Substitutions in a minibinder against an Lrp/AsnC family transcriptional regulator

The target is an Lrp/AsnC family transcriptional regulator from Ruegeria lacuscaerulensis; the sequence shown may be one domain of it.

Target sequence: MSDPDSIDKRILAELRRDGRLAISDLAEIVGLSPTPCARRVRKLEQAGIIRGYHADISPENLGKQICVLISVKLAKHNPDGHAVFQQTVKQSSEVSECLMVTGAADYILKAWFPDIEDLRLFITTTVQNLPEVAETSTMLVVGQTDTGFEMM

Starting minibinder sequence: ESLALRKLKAFLDKFEFEYEQHIDENGYPIIVGVPEKYRETGWRFVFRLEGLSDNAPINIEILR

Predicted complex (target, then binder):
């Protein structure tokens, strides 16, 4: 399957709204019998268009009520320094997003903590302790707005 | 008080900070503190508002 057709796009939209839909229900919504619907879903998964199914979990409701954005500037802009930093972030369960950016910083991290001491430890021991990190700047997140972002 | 400062104070109260409010050379609020339960760690947090507007950024600095 090279590109999603109109039926595939409807499948994606319905699964994005409710990833727990049974194949029989999904098939009915999109106008297919179950077997061809299941085949289309499998092809979307194998193509990497559907990368997986995950619960949308609230960090706040699990007690991680401190959210910050951390700007990180690396000391040197070489491939080794970036690789070490990225590996550290990949191993850090506190970080929900890591964006490489242009401008004064090299990375923006979004991170969650249950306690301010956990934030302090993360900044001082995990991030600032890396020789590859020149500077950090931390901004407190005080609110979030759900969006209507549409991929399709 | 701006909305940003009120939200910061609500955050500080929720996490039981002992804090003092100051004003920097630009007239912007600075709050220095630490949660009571971490008083003995030797670390302090500096919350710096980058303006007087209701949506002023709140930056966190960590000092020994």
């Amino acid at each position: 399957m090279s590109d999603p057709d109109s039926i595939d796009k409807r499948i994606l939209a319905e699964l994005r709204r409710d990833g727990r839909l049974a194949i029989s229900d999904l098939a009915e919504i999109v106008g297919l019998s179950p077997t061809p619907c299941a085949r289309r879903v499998r092809k979307l998964e194998q193509a990497g268009i559907i990368r997986g199914y995950h619960a949308d979990i609230s960090p706040e409701n699990l007690g991680k009520q401190i959210c910050v954005l951390i700007s990180v500037k690396l000391a040197k802009h070489n491939p080794d320094g970036h690789a070490v930093f990225q590996q550290t972030v990949k191993q850090s369960s506190e970080v929900s997003e890591c964006l490489m950016v242009t401008g004064a910083a090299d990375y923006i991290l979004k991170a969650w903590f249950p306690d301010i001491e956990d934030l302090r430890l993360f900044i001082t021991t995990t991030v600032q302790n890396l020789p590859e990190v020149a500077e950090t700047s931390t901004m407190l997140v005080v609110g979030q707005t759900d969006t209507g972002f549409e991929m399709m | 008080e701006s909305l940003a400062l009120r939200k910061l104070k609500a955050f500080l109260d929720k996490f039981e900070f002992e804090y003092e409010q100051h004003i920097d050379e630009n007239g912007y609020p600075i709050i220095v503190g630490v949660p009571e339960k971490y008083r003995e760690t030797g670390w302090r947090f500096v919350f710096r508002l980058e303006g007087l507007s209701d949506n002023a950024p709140i930056n966190i600095e960590i000092l020994r």

All structures here are modelled, and every effect on binding is judged in silico from a model's own scoring of the interface, so nothing below has been measured.

What happens if the starting design, which serves as the current lead, takes F15H/W43Y/N59D? Binder residue 15 sits in helix 1, residue 43 in a loop and residue 59 in strand 4.

Prediction: the trio is predicted to be deleterious, and the current lead stays as it is. Phe15 of the binder lies against target Ile66, and His15 still does. Trp43 covers target Arg120 and Thr124, whereas Tyr43 reaches only Arg120. Asn59 grazes Ser137, Thr138 and Met139, and Asp59 makes similarly faint contact with Thr138 and Met139. The smaller ring at 43 may cost some contact area, but the three substitutions come together and none can be singled out.

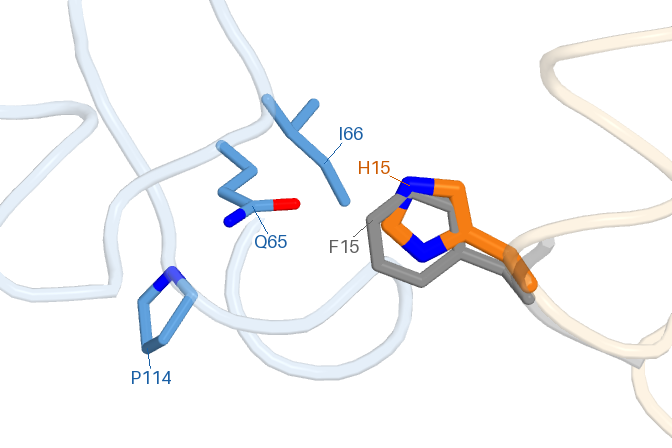
Close-up of F15H, old side chain gray and new one orange, with target residues Gln65, Ile66 and Pro114 in blue. Each close-up shows one of several predicted models, with close polar atoms joined by dashes; a bond that most other predictions lack is treated as absent in the text.

Does L52N/S53E/N59Y change the picture? Residues 52 and 53 are in a binder loop, and residue 59 is again the strand 4 position.

Prediction: this candidate is predicted to boost binding and becomes the current lead. Neither loop residue has a steady target contact before or after, so the contacts do not show what L52N or S53E contributes. At 59 there is a visible difference: Asn59 only skims the target, while Tyr59 settles against Met139. A large aromatic ring offers more surface to a greasy methionine than a small amide does, which may explain part of the gain, though the set is not separated.

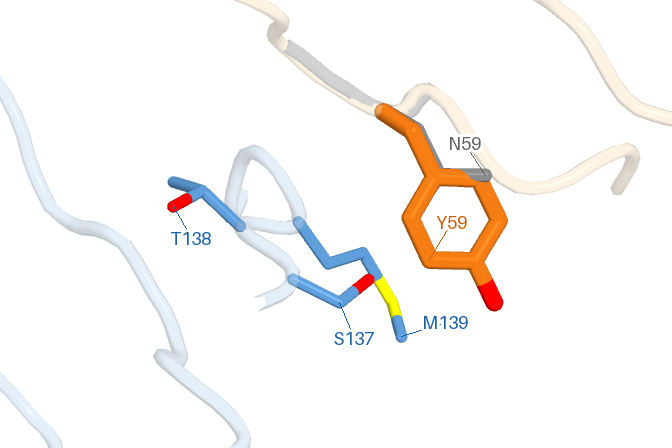
Close-up of N59Y, showing the old and new side chains near target residues Ser137, Thr138 and Met139.

With those three substitutions carried forward, what does F45Y do on its own? Residue 45 lies in strand 3 of the binder.

Prediction: F45Y is predicted to be beneficial, and the current lead now carries Tyr45. Phe45 rests on target Ile116 and Arg120, and Tyr45 rests on the same two residues. The listed contacts therefore do not explain the gain by themselves. One plausible inference is that tyrosine keeps the aromatic ring for Ile116 while its hydroxyl adds polarity close to the charged Arg120.

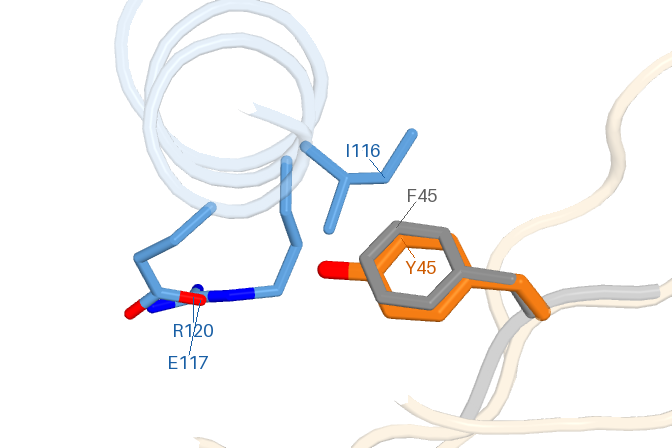
Close-up of F45Y, with target residues Ile116, Glu117 and Arg120 drawn around the side chain.

How does the current lead respond to W43Y alone, at the loop position next to strand 3?

Prediction: the substitution is predicted to be neutral, so the current lead is kept. Trp43 touches target Arg120 and Thr124; Tyr43 keeps Arg120 and gives up Thr124. Since both side chains are aromatic, the shared contact with Arg120 may be what matters most here, with Thr124 adding little.

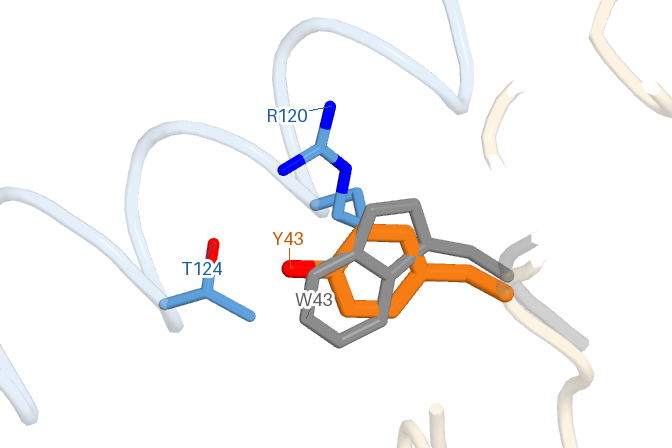
Close-up of W43Y beside target residues Arg120 and Thr124.

What if the candidate carries Y38N/I58M/I60Y, one substitution in a loop and two in strand 4?

Prediction: the combination is predicted to be strongly deleterious, and the current lead is unchanged. In the lead, Tyr38 hydrogen-bonds to target Asp115 and lies against Asp115, Ile116 and Glu117. Ile58 and Ile60 pair backbone to backbone with Leu140 and Thr138 of the target, and their side chains cover Leu140, with Ile60 also touching Thr138. The candidate has no reliably modelled placement, so its new contacts cannot be read. Changing the size and shape of two side chains in the pairing strand may upset the fit, but the blame cannot be divided among the three.

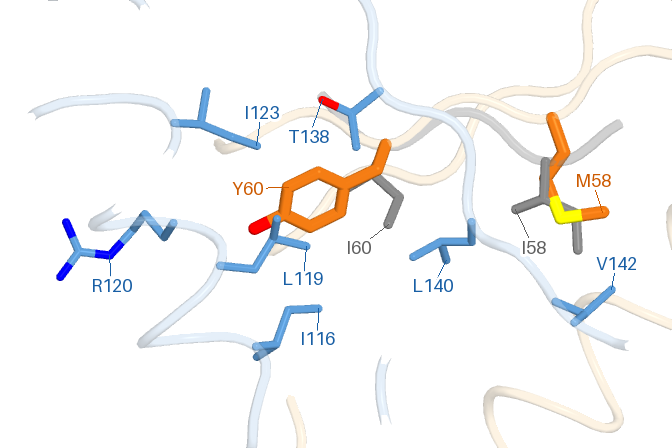
Close-up of I60Y and I58M, with target residues Ile116, Leu119, Arg120, Ile123, Thr138, Leu140 and Val142 drawn.

Does I23T, in strand 1 of the binder, matter to the current lead?

Prediction: I23T is predicted to be neutral, and the lead does not change. Neither Ile23 nor Thr23 has a steady contact with the target. Swapping a greasy side chain for a smaller polar one at a position away from the interface would be expected to have little direct effect.

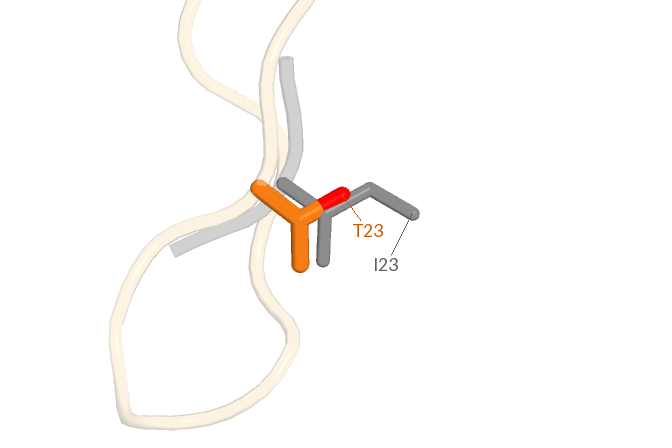
Close-up of I23T, where no target residue is near enough to be drawn.

Now consider Y38D/T41D/W43Y, three substitutions within one stretch of binder loop. What do they do together?

Prediction: they are predicted to diminish binding, and the current lead holds. Tyr38 gives up its hydrogen bond to Asp115 and its contacts with Asp115, Ile116 and Glu117; Asp38 instead sits near Glu117, a like charge. Thr41 has no steady contact, but Asp41 forms a salt bridge with target Arg120. Tyr43 keeps Arg120 and loses Thr124. Elsewhere Phe11 and Phe15 gain contact with Ile116, and Tyr45 gains a hydrogen bond to Arg120. These additions do not bring a net gain, perhaps because Asp38 adds negative charge beside an already acidic part of the target.

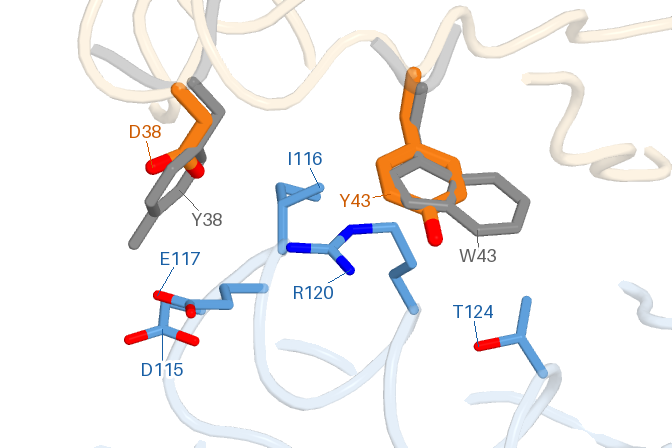
Close-up of Y38D and W43Y, with target residues Asp115, Ile116, Glu117, Arg120 and Thr124 drawn.

Suppose Y38D and W43Y are instead joined by a strand 4 change, giving Y38D/W43Y/Y59R. Is the result different?

Prediction: this candidate too is predicted to be deleterious, and the lead remains. Here Asp38 reaches Arg120 and forms a salt bridge with it, in place of Tyr38's contacts with Asp115, Ile116 and Glu117. Tyr43 again keeps only Arg120, and Arg59 stays against Met139 as Tyr59 did. Phe11 gains Ile116 and Lys37 gains Asp115. Even with its new salt bridge, Asp38 may be poorly suited to a region that contains two target acids, though Y59R could also contribute to the loss.

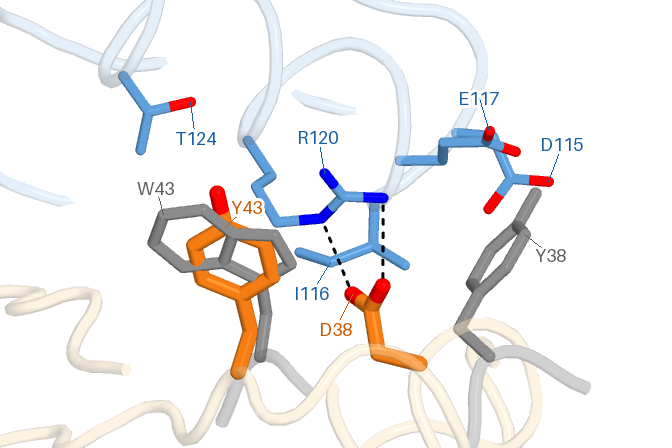
Close-up of Y38D and W43Y in this candidate, with target residues Asp115, Ile116, Glu117, Arg120 and Thr124 drawn.

What follows from Y45M/I58V/Y59N, which alters strand 3 once and strand 4 twice?

Prediction: a large drop is expected, with the trio predicted to be strongly deleterious; the current lead stands. Met45 keeps Ile116 and Arg120 and adds Leu119. Val58 preserves both the backbone pairing and the side-chain contact with Leu140. Asn59, however, returns to faint contact with Ser137, Thr138 and Met139 where Tyr59 had sat firmly on Met139. Phe11, Phe15 and Trp43 gain Ile116, while Trp43 loses Thr124. The loss of two aromatic rings may be part of the cause, but the contacts do not account for so large a drop.

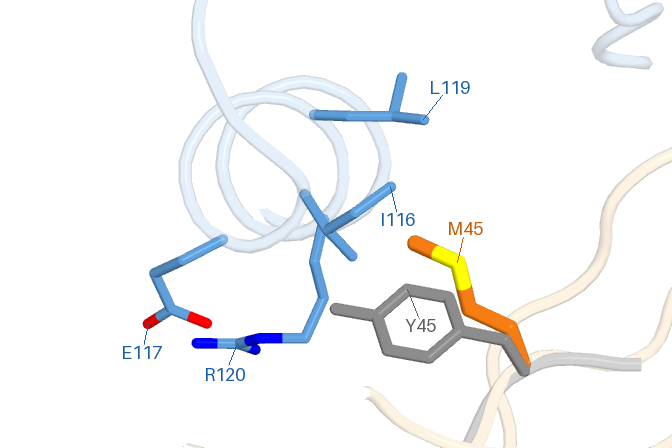
Close-up of Y45M, with target residues Ile116, Glu117, Leu119 and Arg120 drawn.

How does F15H fare when it is the only substitution made to the current lead?

Prediction: F15H is predicted to be neutral, and the lead keeps Phe15. Phe15 touches target Gln65 and Ile66, and His15 retains Ile66 alone. Histidine is also an aromatic ring, which may be enough to preserve the useful part of this contact.

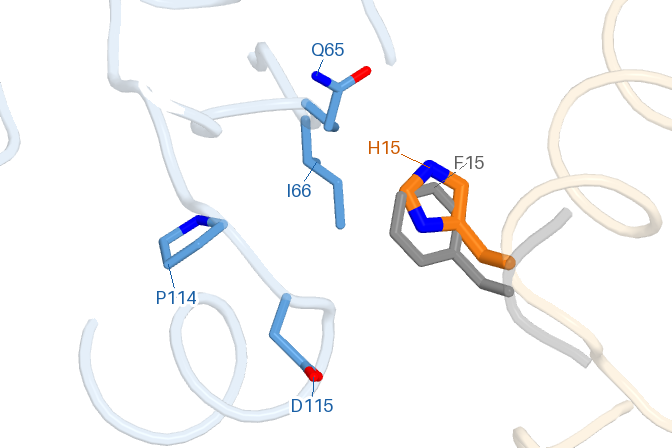
Close-up of F15H on the current lead, with target residues Gln65, Ile66, Pro114 and Asp115 drawn.

What does E1M/H22F/T41P do, with changes at the first loop residue, in strand 1 and in the loop before strand 3?

Prediction: the set is predicted to be beneficial and becomes the current lead. None of the three positions has a steady target contact before or after. The change appears next door: binder Arg39 gains a salt bridge with Asp115, a hydrogen bond from its backbone to Glu117, and side-chain contact with Glu117. Tyr38 meanwhile loses its hydrogen bond to Asp115 and its contacts with Asp115 and Glu117. Proline restricts a chain's flexibility, so T41P may help the nearby loop adopt this arrangement, but no single substitution is isolated.

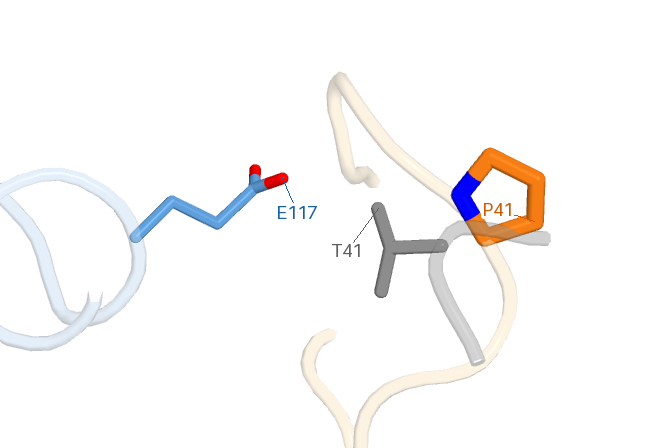
Close-up of T41P, with target residue Glu117 drawn.

Can helix 1 accept F11Y in this new lead?

Prediction: F11Y is predicted to diminish binding, so Phe11 stays. Phe11 lies against target Ile66 and Leu140. Tyr11 keeps Leu140 but no longer covers Ile66, and its side chain gains a hydrogen bond to the backbone of Gln65. The added polar hydroxyl may suit this greasy spot less well, a cost the new hydrogen bond does not repay.

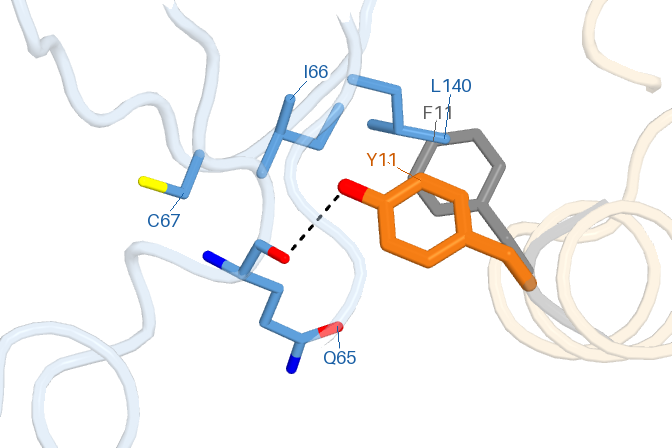
Close-up of F11Y, with target residues Gln65, Ile66, Cys67 and Leu140 drawn.

And F11W/F17Y/I60E, which touches helix 1, strand 1 and strand 4 at once?

Prediction: binding is predicted to diminish sharply, and the lead is retained. Phe11 covers Ile66 and Leu140, Phe17 covers Ile116, and Ile60 pairs with the backbone of Thr138 while touching Thr138 and Leu140. The model gives no dependable placement for the candidate, leaving no new contacts to compare. A charged glutamate in place of Ile60 beside Leu140 is a likely problem, although the other two substitutions may share in it.

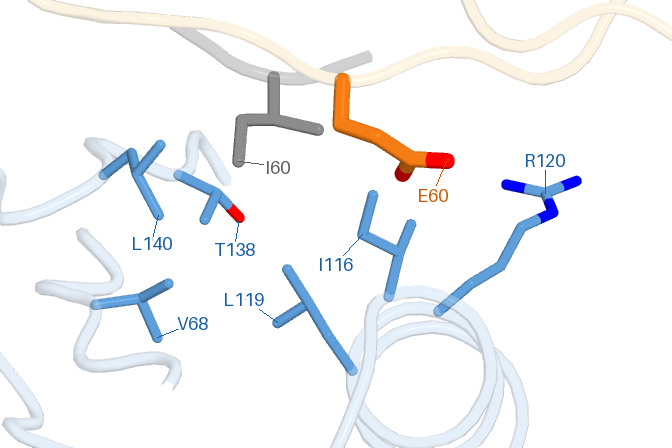
Close-up of I60E, with target residues Val68, Ile116, Leu119, Arg120, Thr138 and Leu140 drawn.

What about L8P/F15S/P57Q, two substitutions in helix 1 and one in the loop before strand 4?

Prediction: the trio is predicted to be strongly deleterious, and nothing is carried forward. Leu8 only brushes Leu140, Phe15 lies against Gln65 and Ile66, and Pro57 sits on Met139. Again the modelled complex is too uncertain for new contacts to be read. Proline tends to disrupt helices, so L8P may disturb the whole helix, but the loss of Phe15's ring and of Pro57 cannot be excluded.

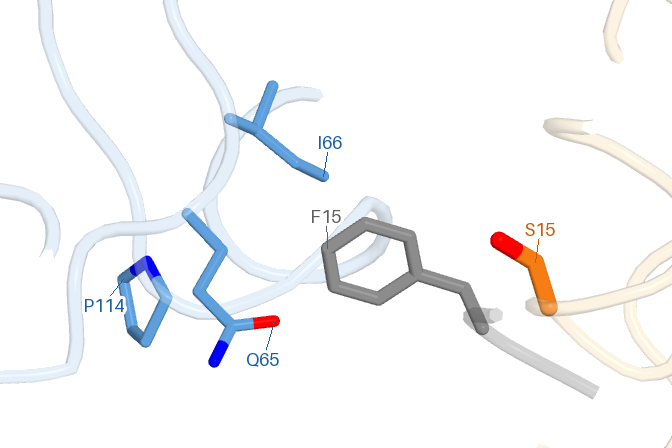
Close-up of F15S, with target residues Gln65, Ile66 and Pro114 drawn.

If F11A/E40V/Y45F are made together, in helix 1, a loop and strand 3, where does the candidate land?

Prediction: far below the current lead, since the combination is predicted to be strongly deleterious. Phe11 covers Ile66 and Leu140. Glu40 forms a salt bridge with target Arg120, and its backbone hydrogen-bonds to Glu117. Tyr45 touches Ile116 and Arg120 and hydrogen-bonds to Arg120. No trustworthy pose emerges for the candidate. All three substitutions remove something the lead uses, whether a large ring, a charge or a hydroxyl, and their shares cannot be told apart.

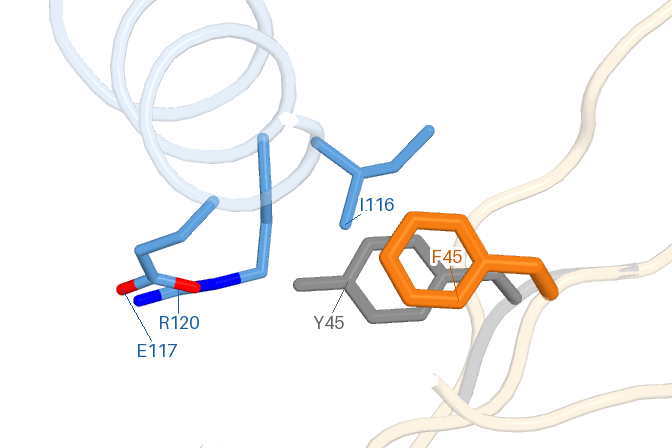
Close-up of Y45F, with target residues Ile116, Glu117 and Arg120 drawn.

What does the loop substitution E40L do alone?

Prediction: E40L is predicted to be strongly deleterious, and Glu40 remains in the lead. Leu40 still touches Arg120 but loses the salt bridge and the backbone hydrogen bond to Glu117. Arg39 also loses its salt bridge with Asp115 and its contacts with Glu117. Lys14 gains contact with Gln65, Lys37 a salt bridge with Asp115, and Tyr38 a hydrogen bond to Asp115, yet these do not compensate. An uncharged leucine cannot balance the positive charge of Arg120, which probably explains much of the drop.

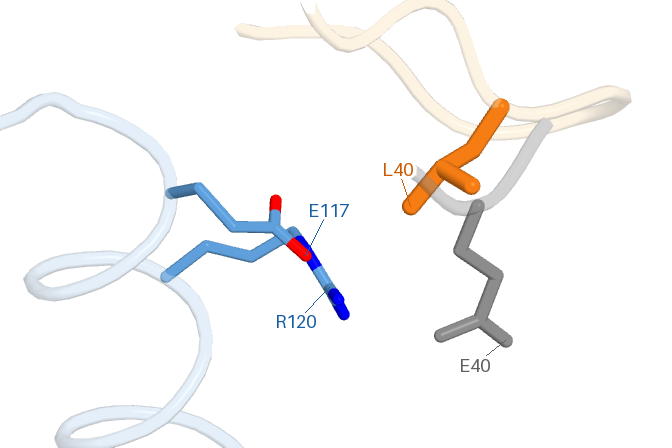
Close-up of E40L, the old binder laid onto the new pose, with target residues Glu117 and Arg120 drawn.

Does a shorter acid at 40 behave differently when the candidate is F11L/Y38D/E40D?

Prediction: the trio is predicted to be deleterious, and the current lead is kept. Leu11 still covers Ile66 and Leu140. Asp40 keeps the salt bridge with Arg120 but loses the backbone hydrogen bond to Glu117. Tyr38 only grazes Glu117, whereas Asp38 places a like charge near it. Phe15 gains Pro114 and Asp115, and Pro35 trades Ile116 for Glu117. Repulsion between Asp38 and Glu117 may contribute, but the substitutions are not separated.

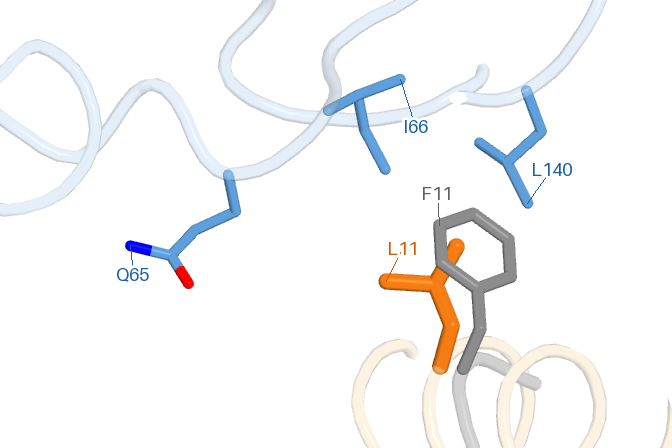
Close-up of F11L, with target residues Gln65, Ile66 and Leu140 drawn.

Finally, how does the current lead take E40I, another greasy side chain at the same loop position?

Prediction: E40I is predicted to be strongly deleterious, and the lead stands. Ile40 has only faint contact with Glu117 and Arg120, without the salt bridge or the backbone hydrogen bond. Arg39 again loses its salt bridge with Asp115 and its contacts with Glu117, while Lys14 gains Gln65 and Tyr38 gains Glu117. As with leucine, the missing negative charge opposite Arg120 is the likeliest reason.

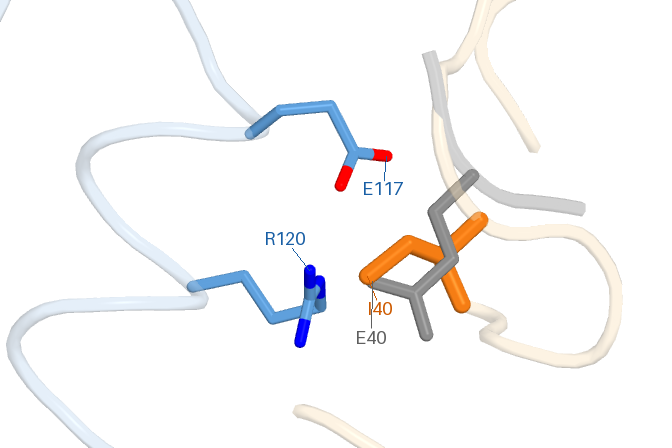
Close-up of E40I, with target residues Glu117 and Arg120 drawn.

The overall best is therefore the lead carrying L52N/S53E/N59Y, F45Y and E1M/H22F/T41P, and it is predicted to bind far better than the starting design.

Final minibinder sequence: MSLALRKLKAFLDKFEFEYEQFIDENGYPIIVGVPEKYREPGWRYVFRLEGNEDNAPIYIEILR

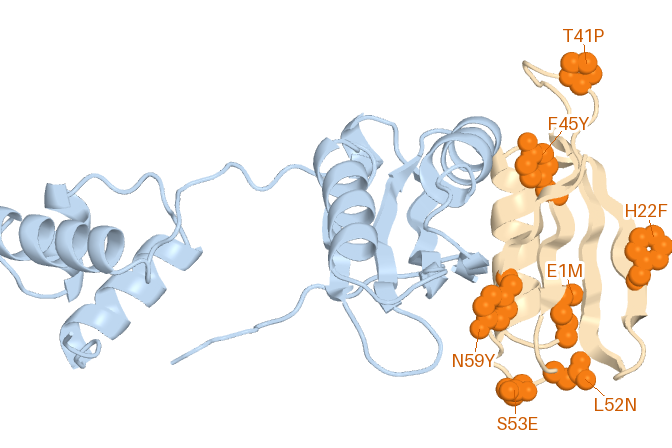
The whole final complex, target pale blue and binder pale orange, with the side chains that differ from the start shown as orange spheres.

What does this target want from a binder? The predictions favor a greasy, aromatic face on helix 1. Phe11 suits Ile66 and Leu140, and tyrosine there is unfavorable even alone. Position 15 is more tolerant, accepting phenylalanine or histidine against Ile66. Phe17 and Pro35 cover Ile116.

Around the target's Arg120, the predictions favor a negative charge at binder position 40. Glutamate is best supported, since leucine and isoleucine each cause a large predicted loss alone; aspartate appears only in a losing combination. Tyr45 is favored over phenylalanine, and position 43 accepts tryptophan or tyrosine. Near the acids Asp115 and Glu117, a positive residue such as Arg39 fits well, while aspartate at 38 is best avoided, with the caution that it was always tried alongside other changes.

In strand 4, Ile58 and Ile60 pair with Leu140 and Thr138, and the predictions favor leaving them greasy and similar in shape, though their substitutions were never tested singly. Tyr59 is favored for its contact with Met139, again on the evidence of combinations. Proline within helix 1 is a sensible thing to avoid on general grounds, and positions without target contact, such as 23, can be neutral.